Designing a nanobody against a Pseudomonas quinol monooxygenase

A surface that mixes oily, polar and charged groups poses a problem of exchange: burying hydrocarbon is favorable, but each polar group stripped of water needs a new partner. The site considered here, formed by helices and strands of a Pseudomonas quinol monooxygenase, presents such a mixture to a nanobody and its three binding loops, CDR1, CDR2 and CDR3.

Target sequence: MKPVNPRDTSVHLIATVQAKPGKETELLDALAALVDASIAEAGCLQYALHVEPERPGVFVFYEAWQNQAALDEHMASTHFQSFVAISGALIEGTTDIRKLTRIR

Starting nanobody: EVQLVESGGGLVQPGRSLTLSCAASGFTFIRYAMGWYRQAPGKQRELVAAILYYYTKYADSVKGRFTISRDNAKNSIYLQMNSLRPEDTALYYCAKHKKAFSLDVDPSDMDYWGQGTQVTVSS

Everything said here about structure and binding comes from computed predictions, not measurements. Residues are numbered sequentially along each chain, not by an antibody scheme. Each design is made from, and compared with, the best so far, called the incumbent. Mutations are always in the binder, and target residues are identified as such.

1. The first design combines I30T in CDR1, Y58D in CDR2 and L103F in CDR3. The starting nanobody has no reliable placement on the target, so the old residues have no assignable contacts. Computed binding is essentially unchanged, and the start remains the incumbent. The variant cannot be placed reliably either, so it says little about what these positions prefer.

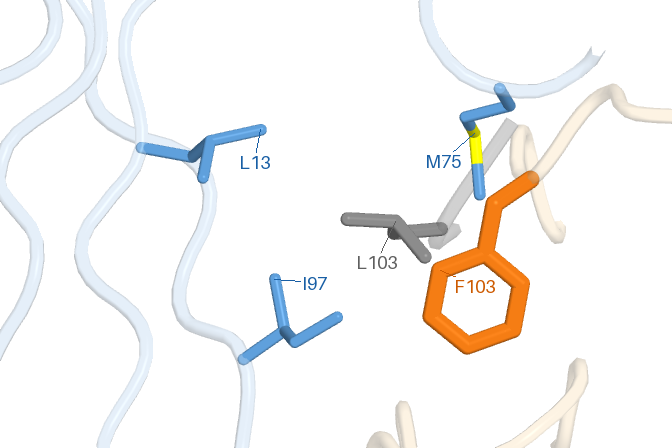
L103F is shown with target L13, M75 and I97, with the old side chain in gray, the new one in orange and target residues in blue. Here and below, any dashes link polar atoms that lie close in one sampled model; the discussion ignores those that don't recur across predictions.

2. F29I, Y54R and F101Y each replace an aromatic residue, one in every loop, again without known partners. This design underperforms in silico and is dropped. Its position on the target is also uncertain, so no contact explains the decline.

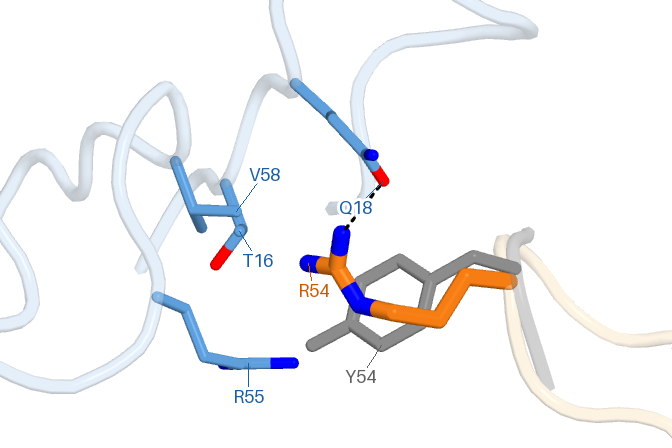
Y54R appears with target T16, Q18, R55 and V58, with the old binder superimposed on the new pose.

3. Y55W exchanges a CDR2 tyrosine, whose contacts are undefined, for the larger tryptophan. Computed binding goes down, and tyrosine stays. The loss belongs to this one mutation, but without a dependable complex its structural cause is unknown.

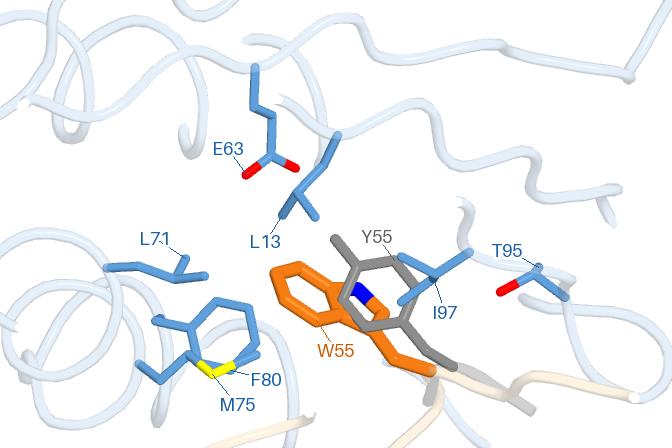
Y55W is shown among target residues including E63, M75, F80, T95 and I97.

4. R31K, Y53F and D109E are conservative mutations in CDR1, CDR2 and CDR3, at residues with no established contacts. The design outperforms the start in silico by a wide margin and becomes the incumbent, carrying all three forward. A defined complex now emerges, with binder F53 lying against target M75, F80, Q81 and V84, while binder K31 and E109 make no consistent contact. Removing the tyrosine hydroxyl plausibly suits this largely nonpolar helical patch, although this comparison alone cannot apportion the credit.

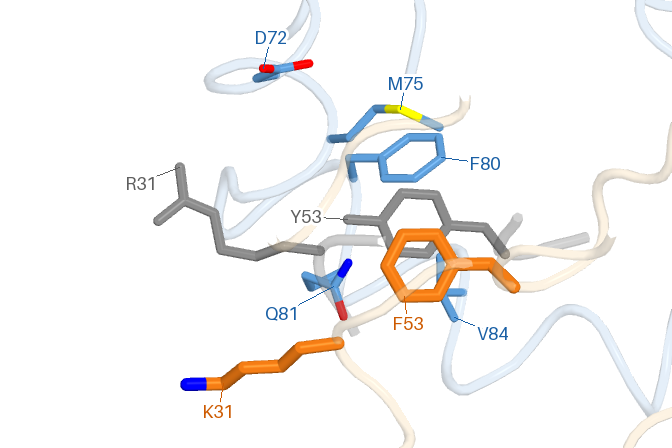
Y53F and R31K are shown with target D72, M75, F80, Q81 and V84.

5. The next mutations are T56I, F101M and S102M. In the incumbent, T56 touches and hydrogen bonds to target T94, and its backbone pairs with that of target T95 and I97. Binder F101 rests on target M75 and A76, and binder S102 grazes target Q68 and D72. The combination is predicted to be severely damaging and is discarded. No reliable complex remains. Crowding beside the paired backbone or loss of the ring at 101 could be responsible, but the effects cannot be separated.

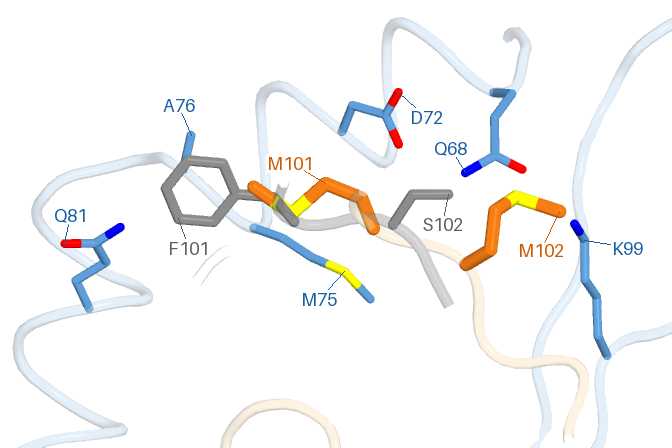
F101M and S102M appear with target residues including Q68, D72, M75 and A76.

6. F53Y, Y55M and T56Y all fall in CDR2. Binder F53 covers the helical patch, T56 lies along the target strand, and Y55 spans the two, touching target M75, F80, T95 and I97. Computed binding drops steeply, and the incumbent stands. The variant loses its defined placement, and with three interface residues altered, any of them might be the cause.

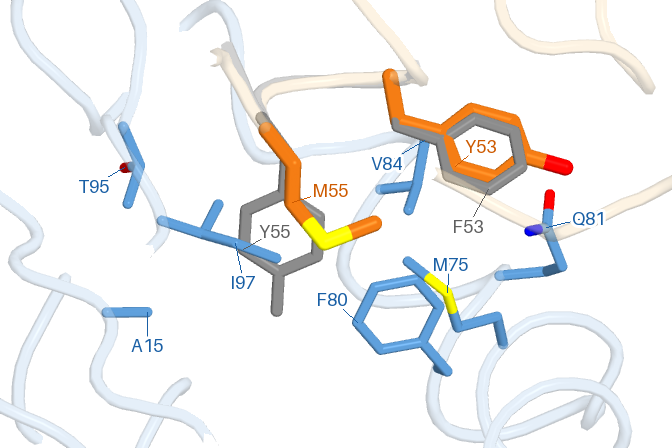
F53Y and Y55M are overlaid on the earlier design's pose, near target M75, F80, V84, T95 and I97.

7. F53Y alone restores a hydroxyl to the ring that contacts target M75, F80, Q81 and V84. This design badly underperforms the incumbent in silico, so F53 is kept. The complex again becomes uncertain, probably because the hydroxyl would crowd the patch or be buried without a partner. This reversal clarifies two earlier results: the gain in design 4 depends on F53, and F53Y is enough by itself to produce a loss like that in design 6.

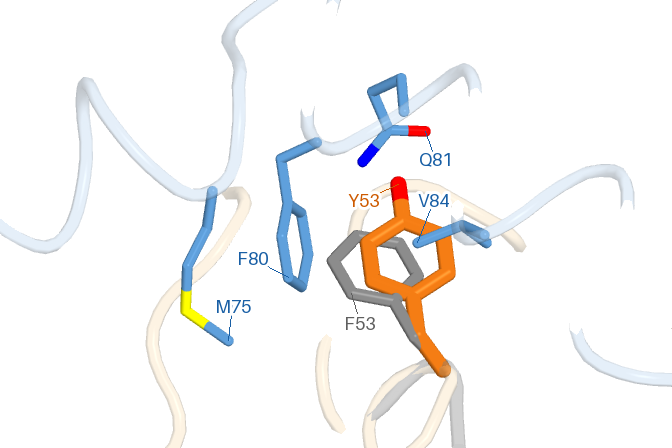
F53Y is overlaid on the earlier design's pose beside target M75, F80, Q81 and V84.

8. Y58F removes the hydroxyl from a tyrosine that only brushes target D96. The mutation is predicted to be tolerated, with no clear gain, and the incumbent keeps Y58. Phenylalanine makes the same marginal contact. A hydroxyl that matters greatly at position 53 thus seems unimportant at the edge of the interface.

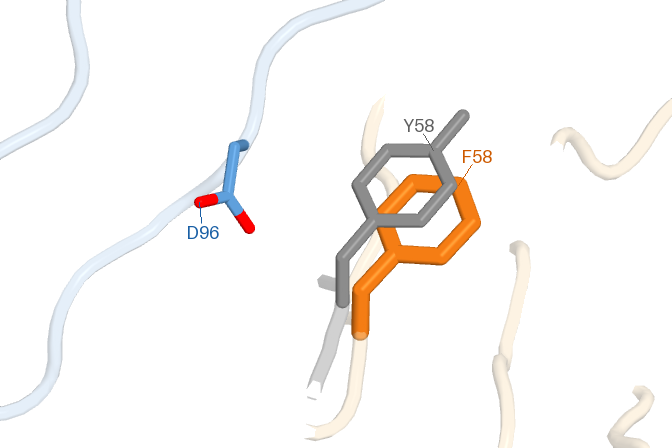
Y58F is shown beside target D96.

9. Y55N puts a small amide in place of the ring that contacts target M75, F80, T95 and I97. Computed binding falls sharply, and the mutation is rejected. The nanobody no longer has a dependable position. Asparagine is probably too short and too polar to fill the space between the target's helices and strand.

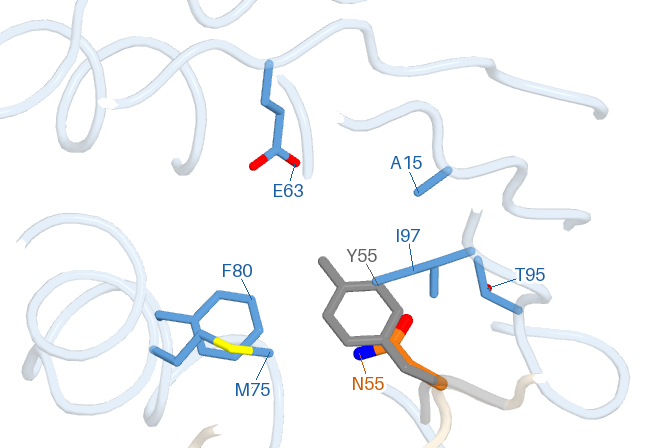
Y55N is overlaid on the earlier design's pose among target A15, E63, M75, F80, T95 and I97.

10. T56K replaces the threonine that hydrogen bonds to target T94 and pairs through its backbone with target T95 and I97. The change is predicted to be highly damaging, and the incumbent is retained. No trustworthy complex forms in the model. Threonine branches at its beta carbon, which favors an extended backbone, whereas lysine is long, flexible and charged. The mutation may therefore disturb strand pairing even though the backbone atoms are the same.

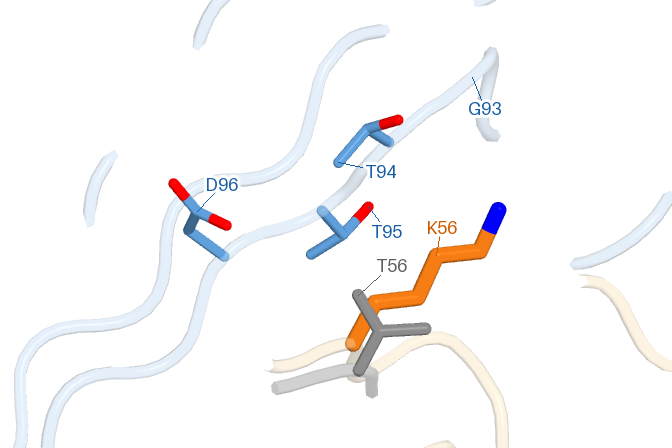
T56K is shown with target G93, T94, T95 and D96.

11. I51V, Y55D and K99H come together. Binder I51 has no persistent target contact, Y55 bridges the helices and strand, and binder K99 lightly touches target D72. In silico the design underperforms by a large margin and is set aside. Its placement is unresolved. A carboxylate in the nonpolar surroundings of position 55 is the likeliest cause, in keeping with design 9, though the other mutations may contribute.

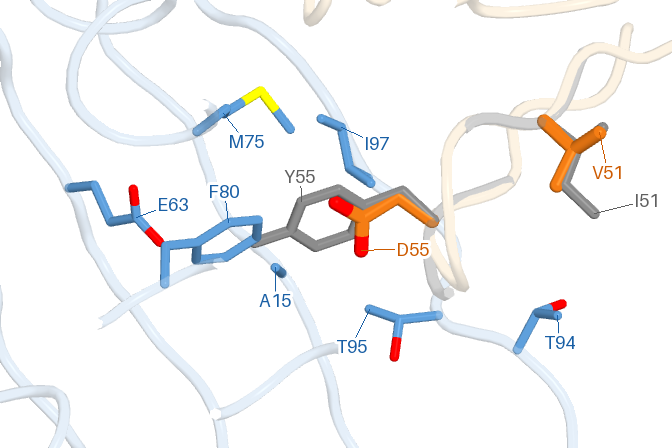
Y55D and I51V are overlaid on the earlier design's pose, near target M75, F80, T94, T95 and I97.

12. Y54F, T56V and F101H alter three contacting residues. Binder Y54 lies against target F80, F83, V84, S87, I91 and T95, with a backbone hydrogen bond to the last. Binder T56 hydrogen bonds to target T94, and binder F101 covers target M75 and A76. Computed binding goes up, and this design becomes the incumbent. F54 keeps the tyrosine's contacts except target S87, and H101 keeps those of the phenylalanine. V56 gives up the side-chain hydrogen bond but touches target T94 and D96 and preserves the backbone pairing. Since valine closely matches threonine in shape, shape appears to matter more than the hydroxyl at 56. Which mutation supplies the gain is unresolved.

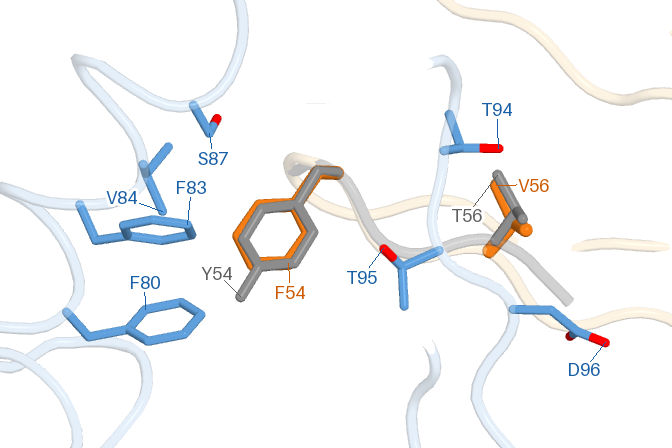
Y54F and T56V are shown with target F80, F83, V84, S87, T94, T95 and D96.

13. L103Y enlarges a CDR3 leucine that sits against target I97. The prediction is strongly damaging for binding, so leucine stays. Tyrosine reaches target M75 as well as I97, but elsewhere binder V56 loses contact with target D96, and binder D104 with target Q68. The bulkier ring may shift its neighbors, gaining a local contact at the expense of the overall fit.

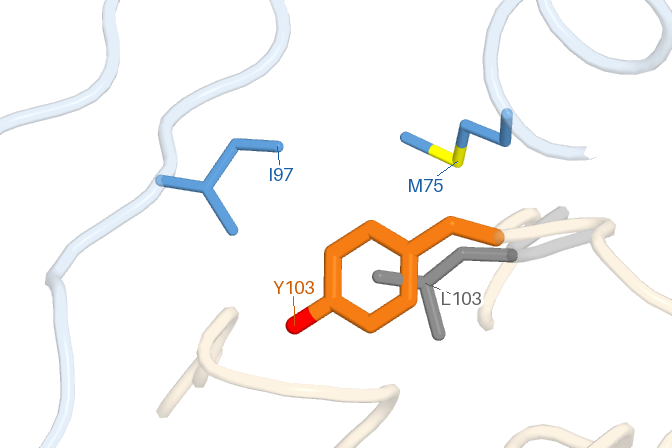
L103Y is shown with target M75 and I97.

14. F54Y and H101F reverse two earlier mutations, and K99R accompanies them. Binder F54 occupies the patch around target F80, F83 and I91, binder H101 meets target M75 and A76, and binder K99 just reaches target D72. The design underperforms in silico and is not adopted. Binder Y54 regains target S87 and binder R99 forms a salt bridge with target D72, while F101 keeps the same partners and binder L52 loses target M75. The result hints that F54 or H101 contributes to the gain in design 12, although the arginine could carry a cost of its own.

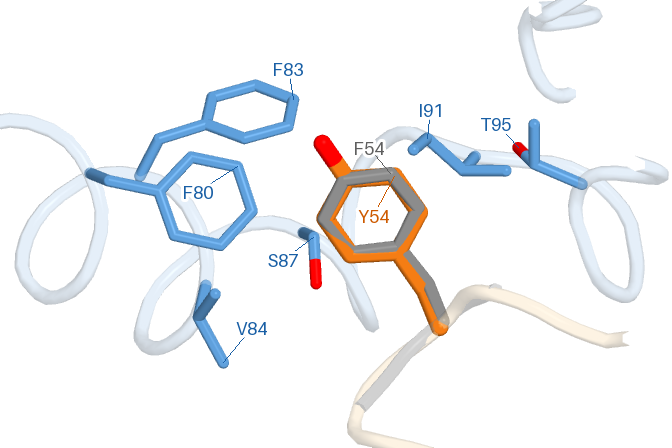
F54Y appears among target F80, F83, V84, S87, I91 and T95.

15. F53W, Y55F and S102Y are made together. In the incumbent, F53 contacts target M75, F80 and V84, Y55 spans helices and strand, and S102 now hydrogen bonds to target D72. Computed binding goes far down, and none is kept. The model gives no reliable arrangement. Added bulk at 53 or 102 is a reasonable explanation, so the result does not establish whether the Y55 hydroxyl is needed.

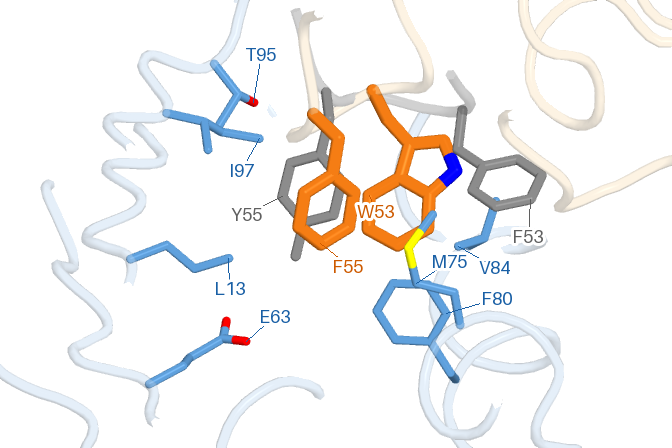
Y55F and F53W are shown with target residues including E63, M75, F80, V84 and I97.

16. F53V, F54T and H101V substitute small branched side chains for three rings, which together cover target residues including M75, A76, F80, F83 and V84. The design underperforms heavily in silico, leaving the incumbent in place. It cannot be positioned with confidence. The shorter side chains probably bury too little of the helical surface, though their individual shares are unknown.

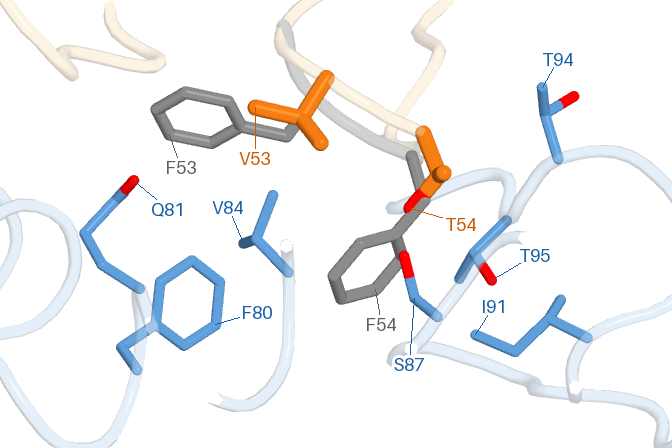
F54T and F53V are overlaid on the earlier design's pose, near target F80, Q81, V84, I91 and T95.

17. K57E reverses the charge of a CDR2 residue that only skims target D96 and I97. The mutation is predicted to be advantageous, and the design becomes the incumbent. Binder E57 lies against target I97 and K99 and forms a salt bridge with that lysine. Elsewhere, binder K99 gains a salt bridge to target D72, and binder L103 gains a backbone hydrogen bond to target K99. Replacing a positive charge near a target lysine with a negative one likely turns repulsion into attraction and may help CDR3 settle.

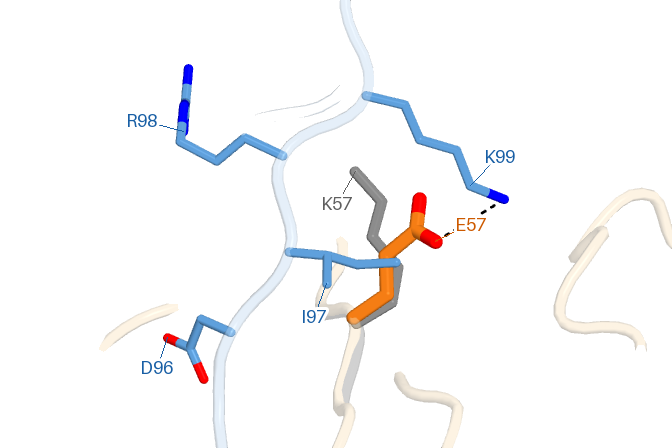
K57E is shown with target D96, I97, R98 and K99.

18. F54V shrinks the residue that now contacts target F80, F83, S87, I91 and T95. Computed binding declines, and F54 is retained. Valine preserves the backbone hydrogen bond to target T95 but loses the side-chain packing. Hydrophobic character alone seems insufficient here, because the side chain must also reach the surface.

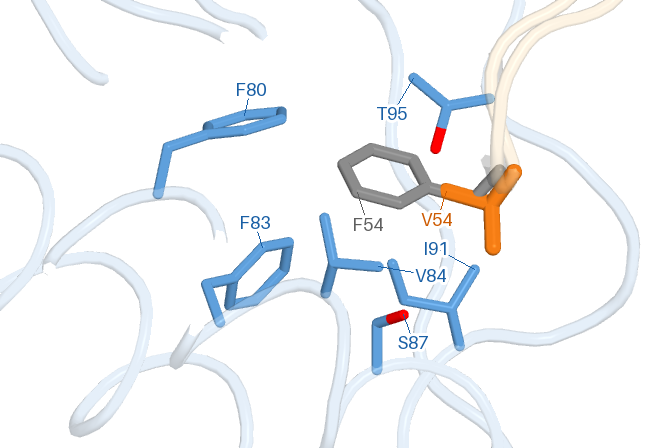
F54V is shown among target F80, F83, V84, S87, I91 and T95.

Design 17 is the best overall, carrying R31K, Y53F, Y54F, T56V, K57E, F101H and D109E. It far outperforms the starting nanobody in silico, although its interface is predicted with only moderate confidence.

Final sequence: EVQLVESGGGLVQPGRSLTLSCAASGFTFIKYAMGWYRQAPGKQRELVAAILFFYVEYADSVKGRFTISRDNAKNSIYLQMNSLRPEDTALYYCAKHKKAHSLDVDPSEMDYWGQGTQVTVSS

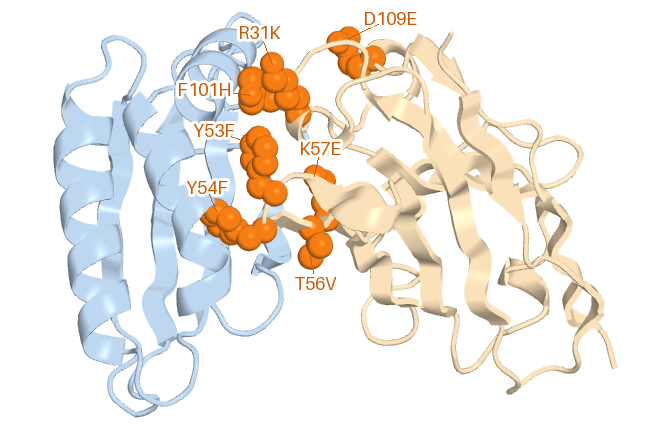
The final complex is shown with the target in pale blue, the binder in pale orange and the side chains that differ from the start as orange spheres.

The predictions favor a binder whose CDR2 covers the target's nonpolar helical patch while pairing with the neighboring strand. Position 53 prefers phenylalanine, without a hydroxyl, against target M75, F80 and V84. Position 54 favors a ring large enough to reach target F83 and I91, and tyrosine at 55 links helices to strand. A compact, beta-branched valine or threonine at 56 suits the backbone pairing with target T95 and I97.

Around this core, the models favor complementary charges: binder E57 with target K99, binder K99 with target D72, and framework K63 with target D96, although K63 also lies near the like charge of target R98. Of these, only E57 is supported by an isolated mutation. CDR3 adds a ring at 101 over target M75 and A76, a serine at 102 bonded to target D72, and a leucine at 103 against target I97.

The single mutations that predictions disfavor in this interface are tyrosine at 53 or 103, valine at 54, asparagine at 55 and lysine at 56. An added contact or salt bridge appears worthwhile only when the surrounding packing survives it.